Designing a minibinder against a Polyangium STAS/SEC14 domain-containing protein

The target is a STAS/SEC14 domain-containing protein from Polyangium.

Target sequence: MRALWSPDMMDIEQKLTLEIGPHHARFFPPDLVRVRWVGTASAEVIDALFQWSDELVGDARYFVIADVTNLDAVGPATRKAAAADTRSIHIAGIAFVGASAYMRALMVLFTKALGLFYGEDKFRAAFFDEEAEALAWVNATRAELGPASQARPRARVTSG

Starting binder sequence: GGLYEIIKVDVKTDEDGKIRLELEFENIDDPDDIYKVVFDATLLDEDDVEIKVERVRIENLNDDDAYYEAEEDFTDDDGGDDETADLTLKDDDD

Predicted starting complex, target first:
């Protein structure tokens, strides 16, 4: 009689990790995704990352630590696909490690736009040199936001 | 009023540090009710990430009277801190 290992234990570890080319992501329950970008990010990679993250987190919002130290390029099509993806508001906060000055400027402007429509405390971005600092920020931000960090926002604009 | 969702984001940058961020927000119950938000900004200092917002424009694409424009001087000079940049839009003073 052949003894069977539980494939569910190995399947769980595989489900918590996403590898697409040189890029690597890992989910840390209940609400943290850590991503390491290497080389060029494609629109297909971005879409897969959003889909995978949403499946793991469900209806709640989540935090991201994005190591972009070795991210060389994000082409025009990839920027459009990522930026137009409505799943981006499922992220309560994102901490960048190694972000360029332009990426930082862009994210600051994007965060302000979200604040105009969703409320200024619904989405946050921050920038760090070290991953340990990014994790500390995520933990502090999660505590500050409390249960509100789990609610997915909708944009609101008053007419006039 | 209404509830809106992002339907478009577009980014343009140039070699002079100019940044344009365009967003469109569509009313979930009325696809003809769309707000467009445009930031025109300049990255003034890459080392300290100093940003000047030259113009913020918000307009409804199908309602000529729904319009807002302002300029804002944002600074992300950390002075040794690693805090998130705080962008504040001022009311229109034109």
């Amino acid at each position: 009689m052949r003894a069977l290992w539980s494939p569910d234990m190995m399947d769980i570890e595989q489900k918590l990790t996403l590898e697409i080319g040189p890029h690597h992501a890992r989910f840390f329950p209940p609400d943290l995704v850590r991503v390491r970008w290497v080389g060029t990010a494609s629109a297909e990679v971005i879409d897969a990352l959003f889909q995978w993250s949403d499946e793991l987190v469900g209806d709640a919002r989540y935090f991201v630590i994005a190591d972009v130290t070795n991210l060389d390029a994000v082409g025009p099509a990839t920027r459009k696909a990522a930026a137009a993806d409505t799943r981006s508001i499922h992220i309560a906060g994102i901490a960048f490690v190694g972000a360029s000055a332009y990426m930082r400027a862009l994210m600051v402007l994007f965060t302000k736009a979200l604040g105009l429509f969703y409320g200024e405390d619904k989405f946050r971005a921050a920038f760090f040199d070290e991953e340990a600092e990014a994790l500390a920020w995520v933990n502090a931000t999660r505590a500050e936001l409390g249960p509100a960090s789990q609610a997915r926002p909708r944009a609101r604009v008053t007419s006039g | 009023g209404g509830l809106y969702e992002i339907i478009k984001v577009d980014v343009k940058t140039d070699e002079d540090g100019k940044i344009r961020l365009e967003l469109e927000f569509e009313n979930i119950d009325d696809p003809d009710d769309i707000y467009k938000v445009v930031f025109d900004a300049t990255l003034l200092d890459e080392d300290d990430v100093e940003i000047k917002v030259e113009r913020v424009r918000i307009e409804n694409l199908n309602d000529d009277d729904a319009y807002y424009e302002a300029e804002e001087d944002f600074t992300d000079d950390d002075g040794g801190d690693d805090e998130t940049a705080d962008l504040t839009l001022k009311d229109d003073d034109d």

All structures and binding outcomes described here are computed predictions, not measurements.

1. The first variant combines F25Q, Y35W and L87I. Binder F25 (strand 2) and Y35 (strand 3) both lie against target F117 and reach A155 and V157 respectively, while binder loop residue L87 touches target K112. The variant is expected to be a weaker binder, so the starting design stays. The binder shifts: Q25 keeps only target F117, W35 hardly reaches it, and I87 has no lasting contact. Poorer aromatic packing around F117 may be responsible, though the swaps are not tested separately.

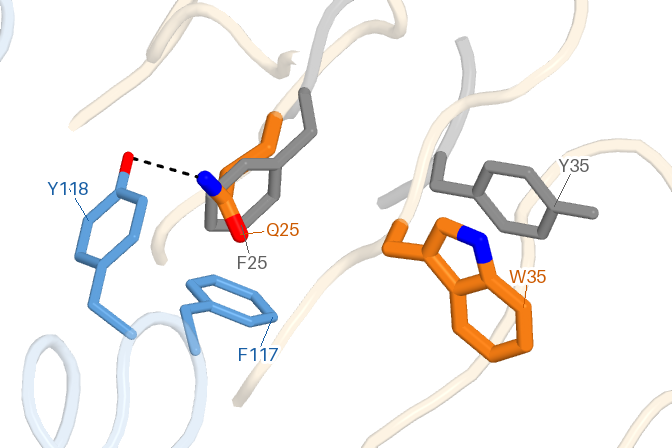
F25Q and Y35W near target F117 and Y118, with old side chains in gray, new ones in orange and target residues in blue. Throughout, dashed lines are the polar contacts of just the one model drawn; only those that persist from model to model count as bonds in the text.

2. D82E and A85L change two binder loop residues that have no persistent contact with the target. The pair is predicted to be harmless but brings no gain, and is not kept. E82 stays free, L85 meets target K112, and binder A41 loses target L109. The gain and loss may offset each other.

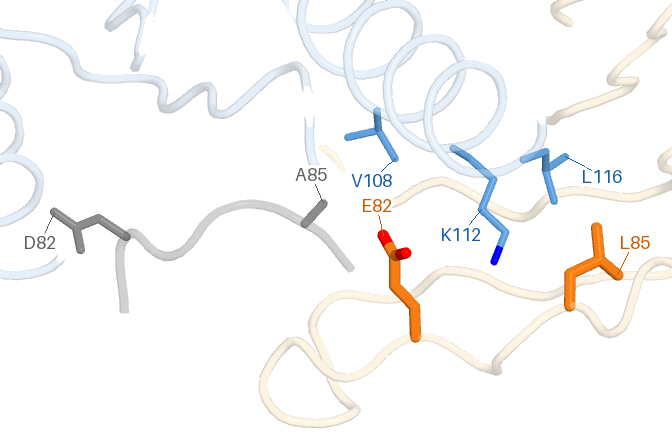
A85L and D82E, shown with target V108, K112 and L116.

3. Y4M, A41S and L87V come next. Binder Y4 (strand 1) lies along target A155, R156 and V157, with a backbone hydrogen bond to A155. Binder A41 (strand 3) touches target L109, and L87 touches target K112. Together the swaps are expected to reduce affinity, and are dropped. In a shifted pose, M4 meets target F117 and makes a backbone hydrogen bond to Y118, S41 keeps its contact, and V87 disengages. Losing the tyrosine ring or shortening the leucine may cost useful packing.

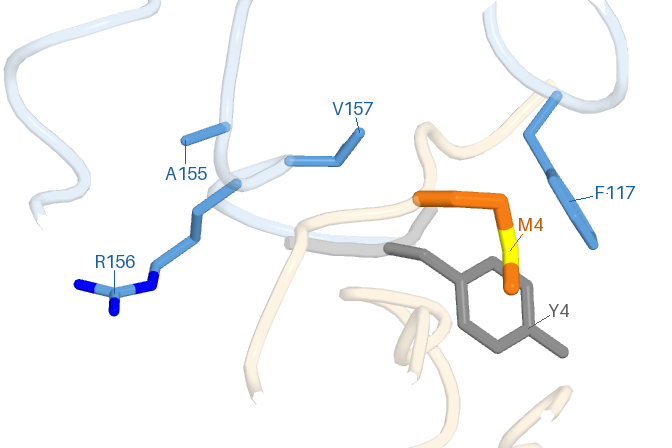
Y4M with target F117, A155, R156 and V157.

4. This variant carries L3K, V9M, E50I and T84A. Binder loop residue L3 rests on target R154 and R156, and V9 (strand 1) on target A83 and F110. Binder E50 (strand 4) and T84 (loop) have no stable contacts. Affinity is expected to stay about the same, and the swaps are not kept. The pose moves, M9 adds target R79, and binder L23 loses target A113. K3, I50 and A84 hold no contacts, suggesting that the packing of L3 is dispensable or compensated.

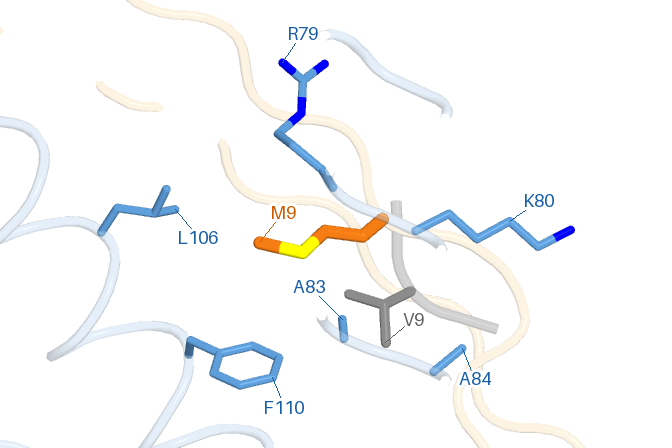
V9M among target R79, A83, L106 and F110.

5. Y4L, G17F, V49F and D76W are tried together. Binder Y4 lies along target A155 to V157, and V49 (strand 4) touches target A101 and R104. Binder loop residue D76 grazes target R104 and V108, while G17 (strand 2) has no regular partner. The set is predicted to be very harmful and is discarded. The binder cannot be placed reliably, so contacts offer no explanation. The added bulky rings could crowd the interface or disturb the fold.

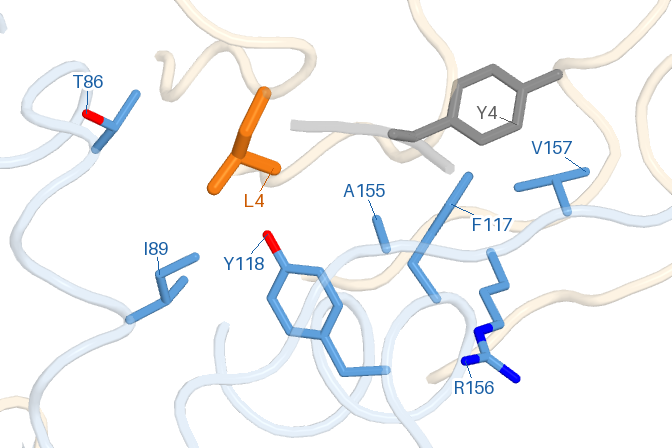
Y4L with target F117, Y118 and A155 to V157.

6. F39W comes with D82N and E83F. Binder F39 (strand 3) sits against L109, K112 and A113 on a target helix, while the other two are loop positions without lasting contacts. This variant is expected to be a much weaker binder and is set aside. No trustworthy pose emerges. Tryptophan may be too large for the space against the helix, but the loop swaps could also contribute.

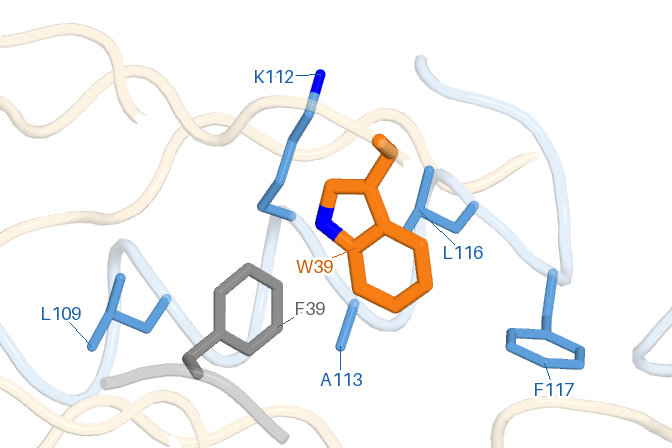
F39W with target L109, K112, A113, L116 and F117.

7. The next swaps are L43N, V49I and L87I. Binder L43 (strand 3) touches target A101, V49 touches target A101 and R104, and L87 meets target K112. The combination is expected to reduce affinity sharply, leaving the start as the best design so far. The binding arrangement is too uncertain to read. One possibility is that polar asparagine suits the nonpolar surface at target A101 poorly.

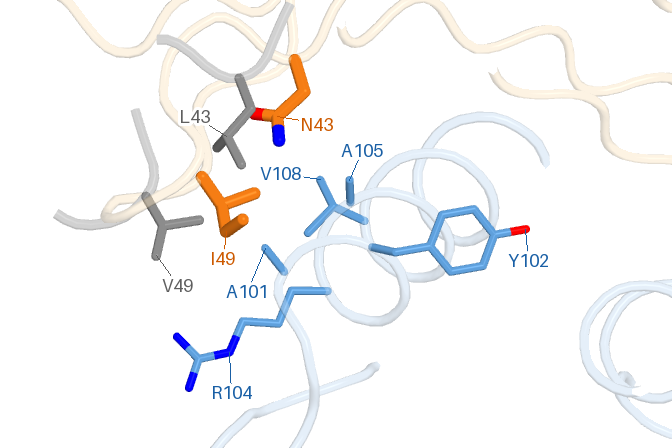
V49I and L43N near target A101, Y102, R104 and A105.

8. L3I and L23P alter a binder loop residue touching target R154 and R156, and a strand 2 residue touching target F110 and A113. The pair is predicted to be very harmful and is dropped. There is no dependable pose to inspect. Proline is the likelier cause, since it lacks the backbone NH used in strand pairing and could distort the binder's sheet.

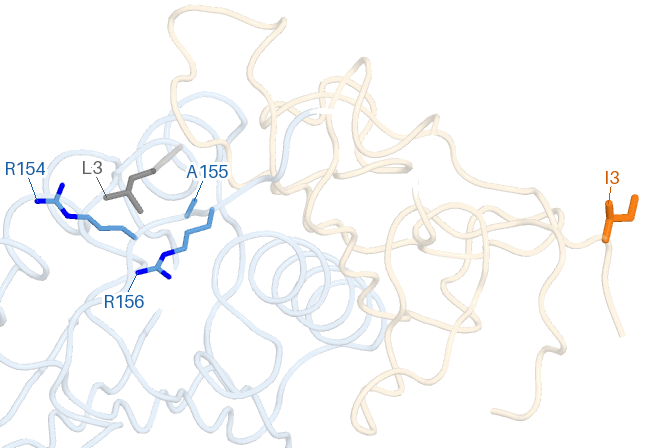
L3I beside target R154, A155 and R156.

9. G2Y, I28K and D76V all fall in binder loops that only brush the target: G2 at A155 to V157, I28 at R154, and D76 at R104 and V108. The variant is expected to be a stronger binder and becomes the best design so far. In a shifted pose, Y2 nestles among target I89, Y118, K122 and P153, V76 rests on target V108 and F127, and K28 is free. Binder I58 gains target L116, while binder L23 and A41 lose target A113 and L109 respectively. The new ring and nonpolar valine plausibly turn glancing contacts into real packing, though neither is tested alone.

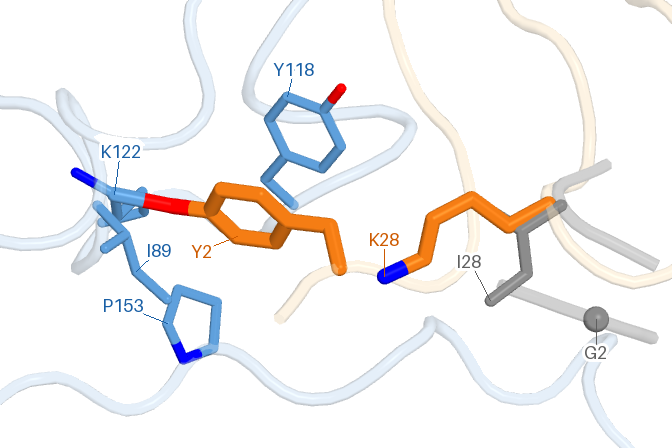
G2Y and I28K, shown with target I89, Y118, K122 and P153.

10. Y2F, Y4K and V37I are made on this new design. Binder Y2 has the contacts just described, Y4 now lies on target F117 with a backbone hydrogen bond to Y118, and V37 (strand 3) also touches F117. The swaps are expected to reduce affinity and are not kept. F2 trades target I89 and P153 for V157, and K4 keeps the hydrogen bond but loses F117. I37 adds target A113, while binder I58 loses target L116. Either tyrosine may supply packing that its replacement cannot.

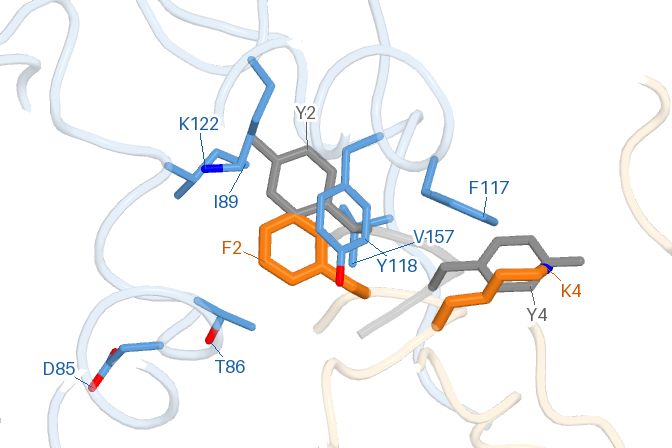
Y2F and Y4K among target I89, F117, Y118, K122 and V157.

11. E5L is paired with L43I. Binder E5 (strand 1) skims target T86 and Y118, and L43 touches target A101. The pair is predicted to be helpful and is carried forward. L5 remains at the margin, whereas I43 reaches target Y102 and A105 as well as A101. Binder L87 loses target K112, so that contact appears dispensable here. Isoleucine favors strands and may fit this helix surface better, but removing the charge at position 5 could also matter.

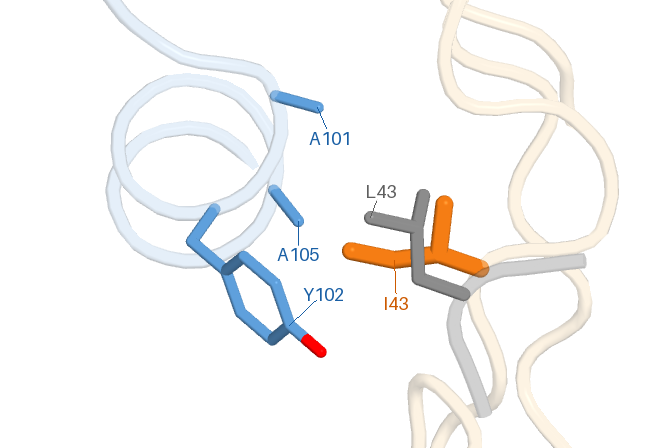
L43I beside target A101, Y102 and A105.

12. K8D in strand 1 accompanies the loop swaps D78N, G79E and G80T. Binder K8 has no settled contact, and the loop touches the target only lightly: D78 at R104 and F127, G79 at A126 to F128 and W137, and G80 at F128 and W137. The set is expected to enhance affinity and gives the best design so far. N78 and T80 form backbone-to-backbone hydrogen bonds with target F127 and A125 respectively. T80 also lies against target V108 and A125, with a further hydrogen bond to the A125 backbone. E79 rests on target A126 and W137 and hydrogen bonds to the latter, while D8 just grazes target K80. The loop seems to pair with a target strand, a likely source of the gain that cannot be assigned to one swap.

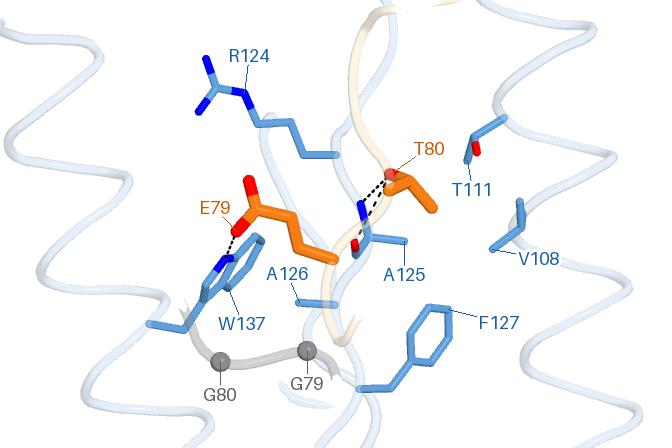
G80T and G79E with target V108, A125, A126, F127 and W137.

13. F25I, I58A and L89S follow. Binder F25 now covers target A113, L114 and F117, I58 (strand 4) touches target L116, and binder loop residue L89 touches target V157. This variant is expected to be a far weaker binder and is discarded. I25 retains only F117, A58 and S89 lose their partners, and binder L23 comes off target F110. Stripping nonpolar surface from several sites at once probably explains the large drop.

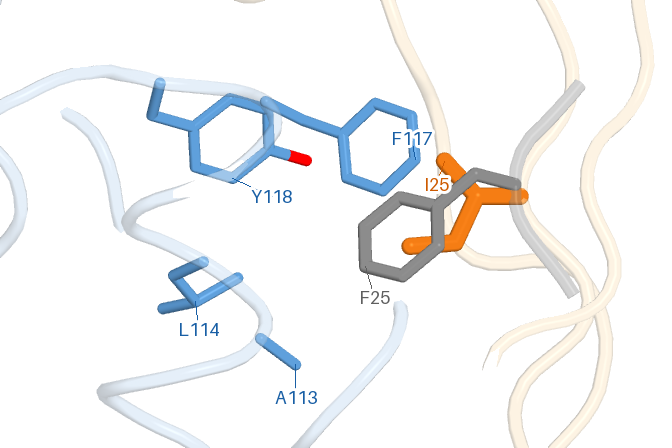
F25I with target A113, L114, F117 and Y118.

14. L21M and D81T change a binder strand 2 residue lying on target L109 and F110, and a loop residue that just reaches target K122. They are predicted to be harmless, with no clear benefit, and are not adopted. M21 adds target L106, and T81 stays marginal. Binder I19, L23 and V37 gain target L106, A113 and L116 respectively. These added contacts do not explain the unchanged outcome.

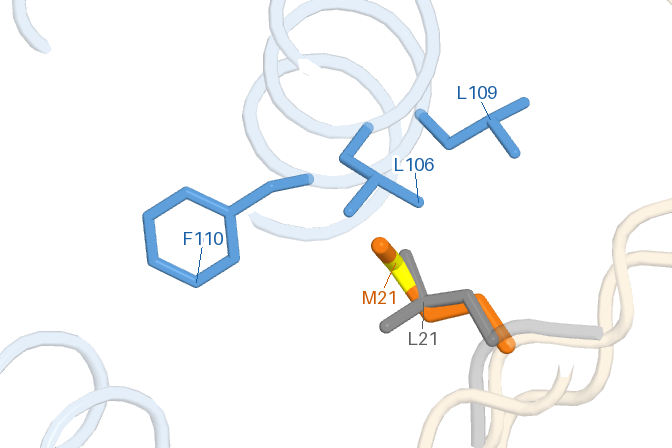
L21M beside target L106, L109 and F110.

15. Y2H, L3E and L21Y are combined. Binder Y2 now sits against target T86, I89 and Y118, L3 brushes target A155, and L21 lies on target L109 and F110. The swaps are expected to reduce affinity and are dropped. The binder shifts, leaving H2 with only faint contact to target A155 and V157. E3 rests on target A155, Y21 adds target L106, and binder N78 loses its backbone bond to target F127. Losing the tyrosine's packing is a plausible cause, although the larger ring at position 21 may also move the binder.

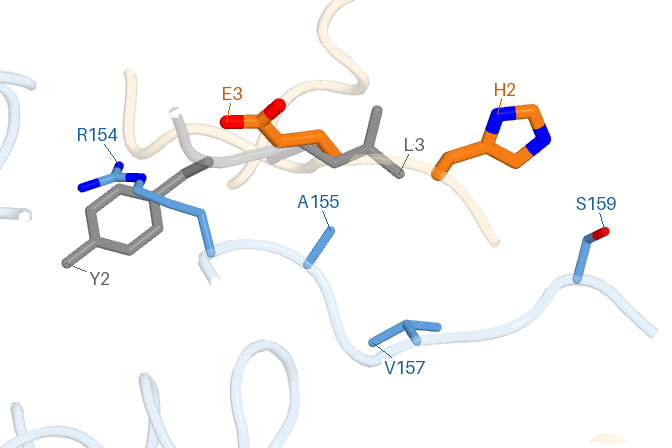
Y2H and L3E near target R154, A155, V157 and S159.

The best design overall is variant 12, which is expected to be a much stronger binder than the start and has a confidently predicted interface. It carries G2Y, E5L, K8D, I28K, L43I, D76V, D78N, G79E and G80T.

Final binder sequence: GYLYLIIDVDVKTDEDGKIRLELEFENKDDPDDIYKVVFDATILDEDDVEIKVERVRIENLNDDDAYYEAEEDFTVDNETDDETADLTLKDDDD

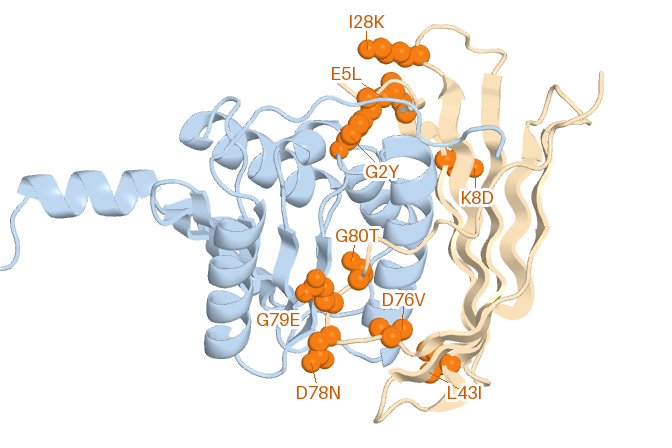
The final complex, with the target in pale blue, the binder in pale orange and side chains that differ from the start as orange spheres.

The predictions favor a binder that lays a largely nonpolar sheet across the target's helical surface from A101 to Y118. Binder L21, L23, F25, V37 and F39 together cover target L109, F110, A113 and F117, with phenylalanine preferred among the residues tried at 25 and 39. Medium aliphatic side chains at binder 43, 58 and 76 meet target A105, L116 and V108. Beyond this core, the favored design has tyrosines at binder 2 and 4 near target I89, F117 and Y118, and a polar N78, E79, T80 loop that hydrogen bonds to target A125, F127 and W137.

Because every variant combines swaps, the warnings are inferences. The predictions argue against replacing those tyrosines, shrinking the nonpolar contacts or making them polar, putting proline in strand 2, and adding larger rings at binder 39 or 49. Extra contacts alone, such as those from methionine at binder 9 or 21, need not raise predicted affinity.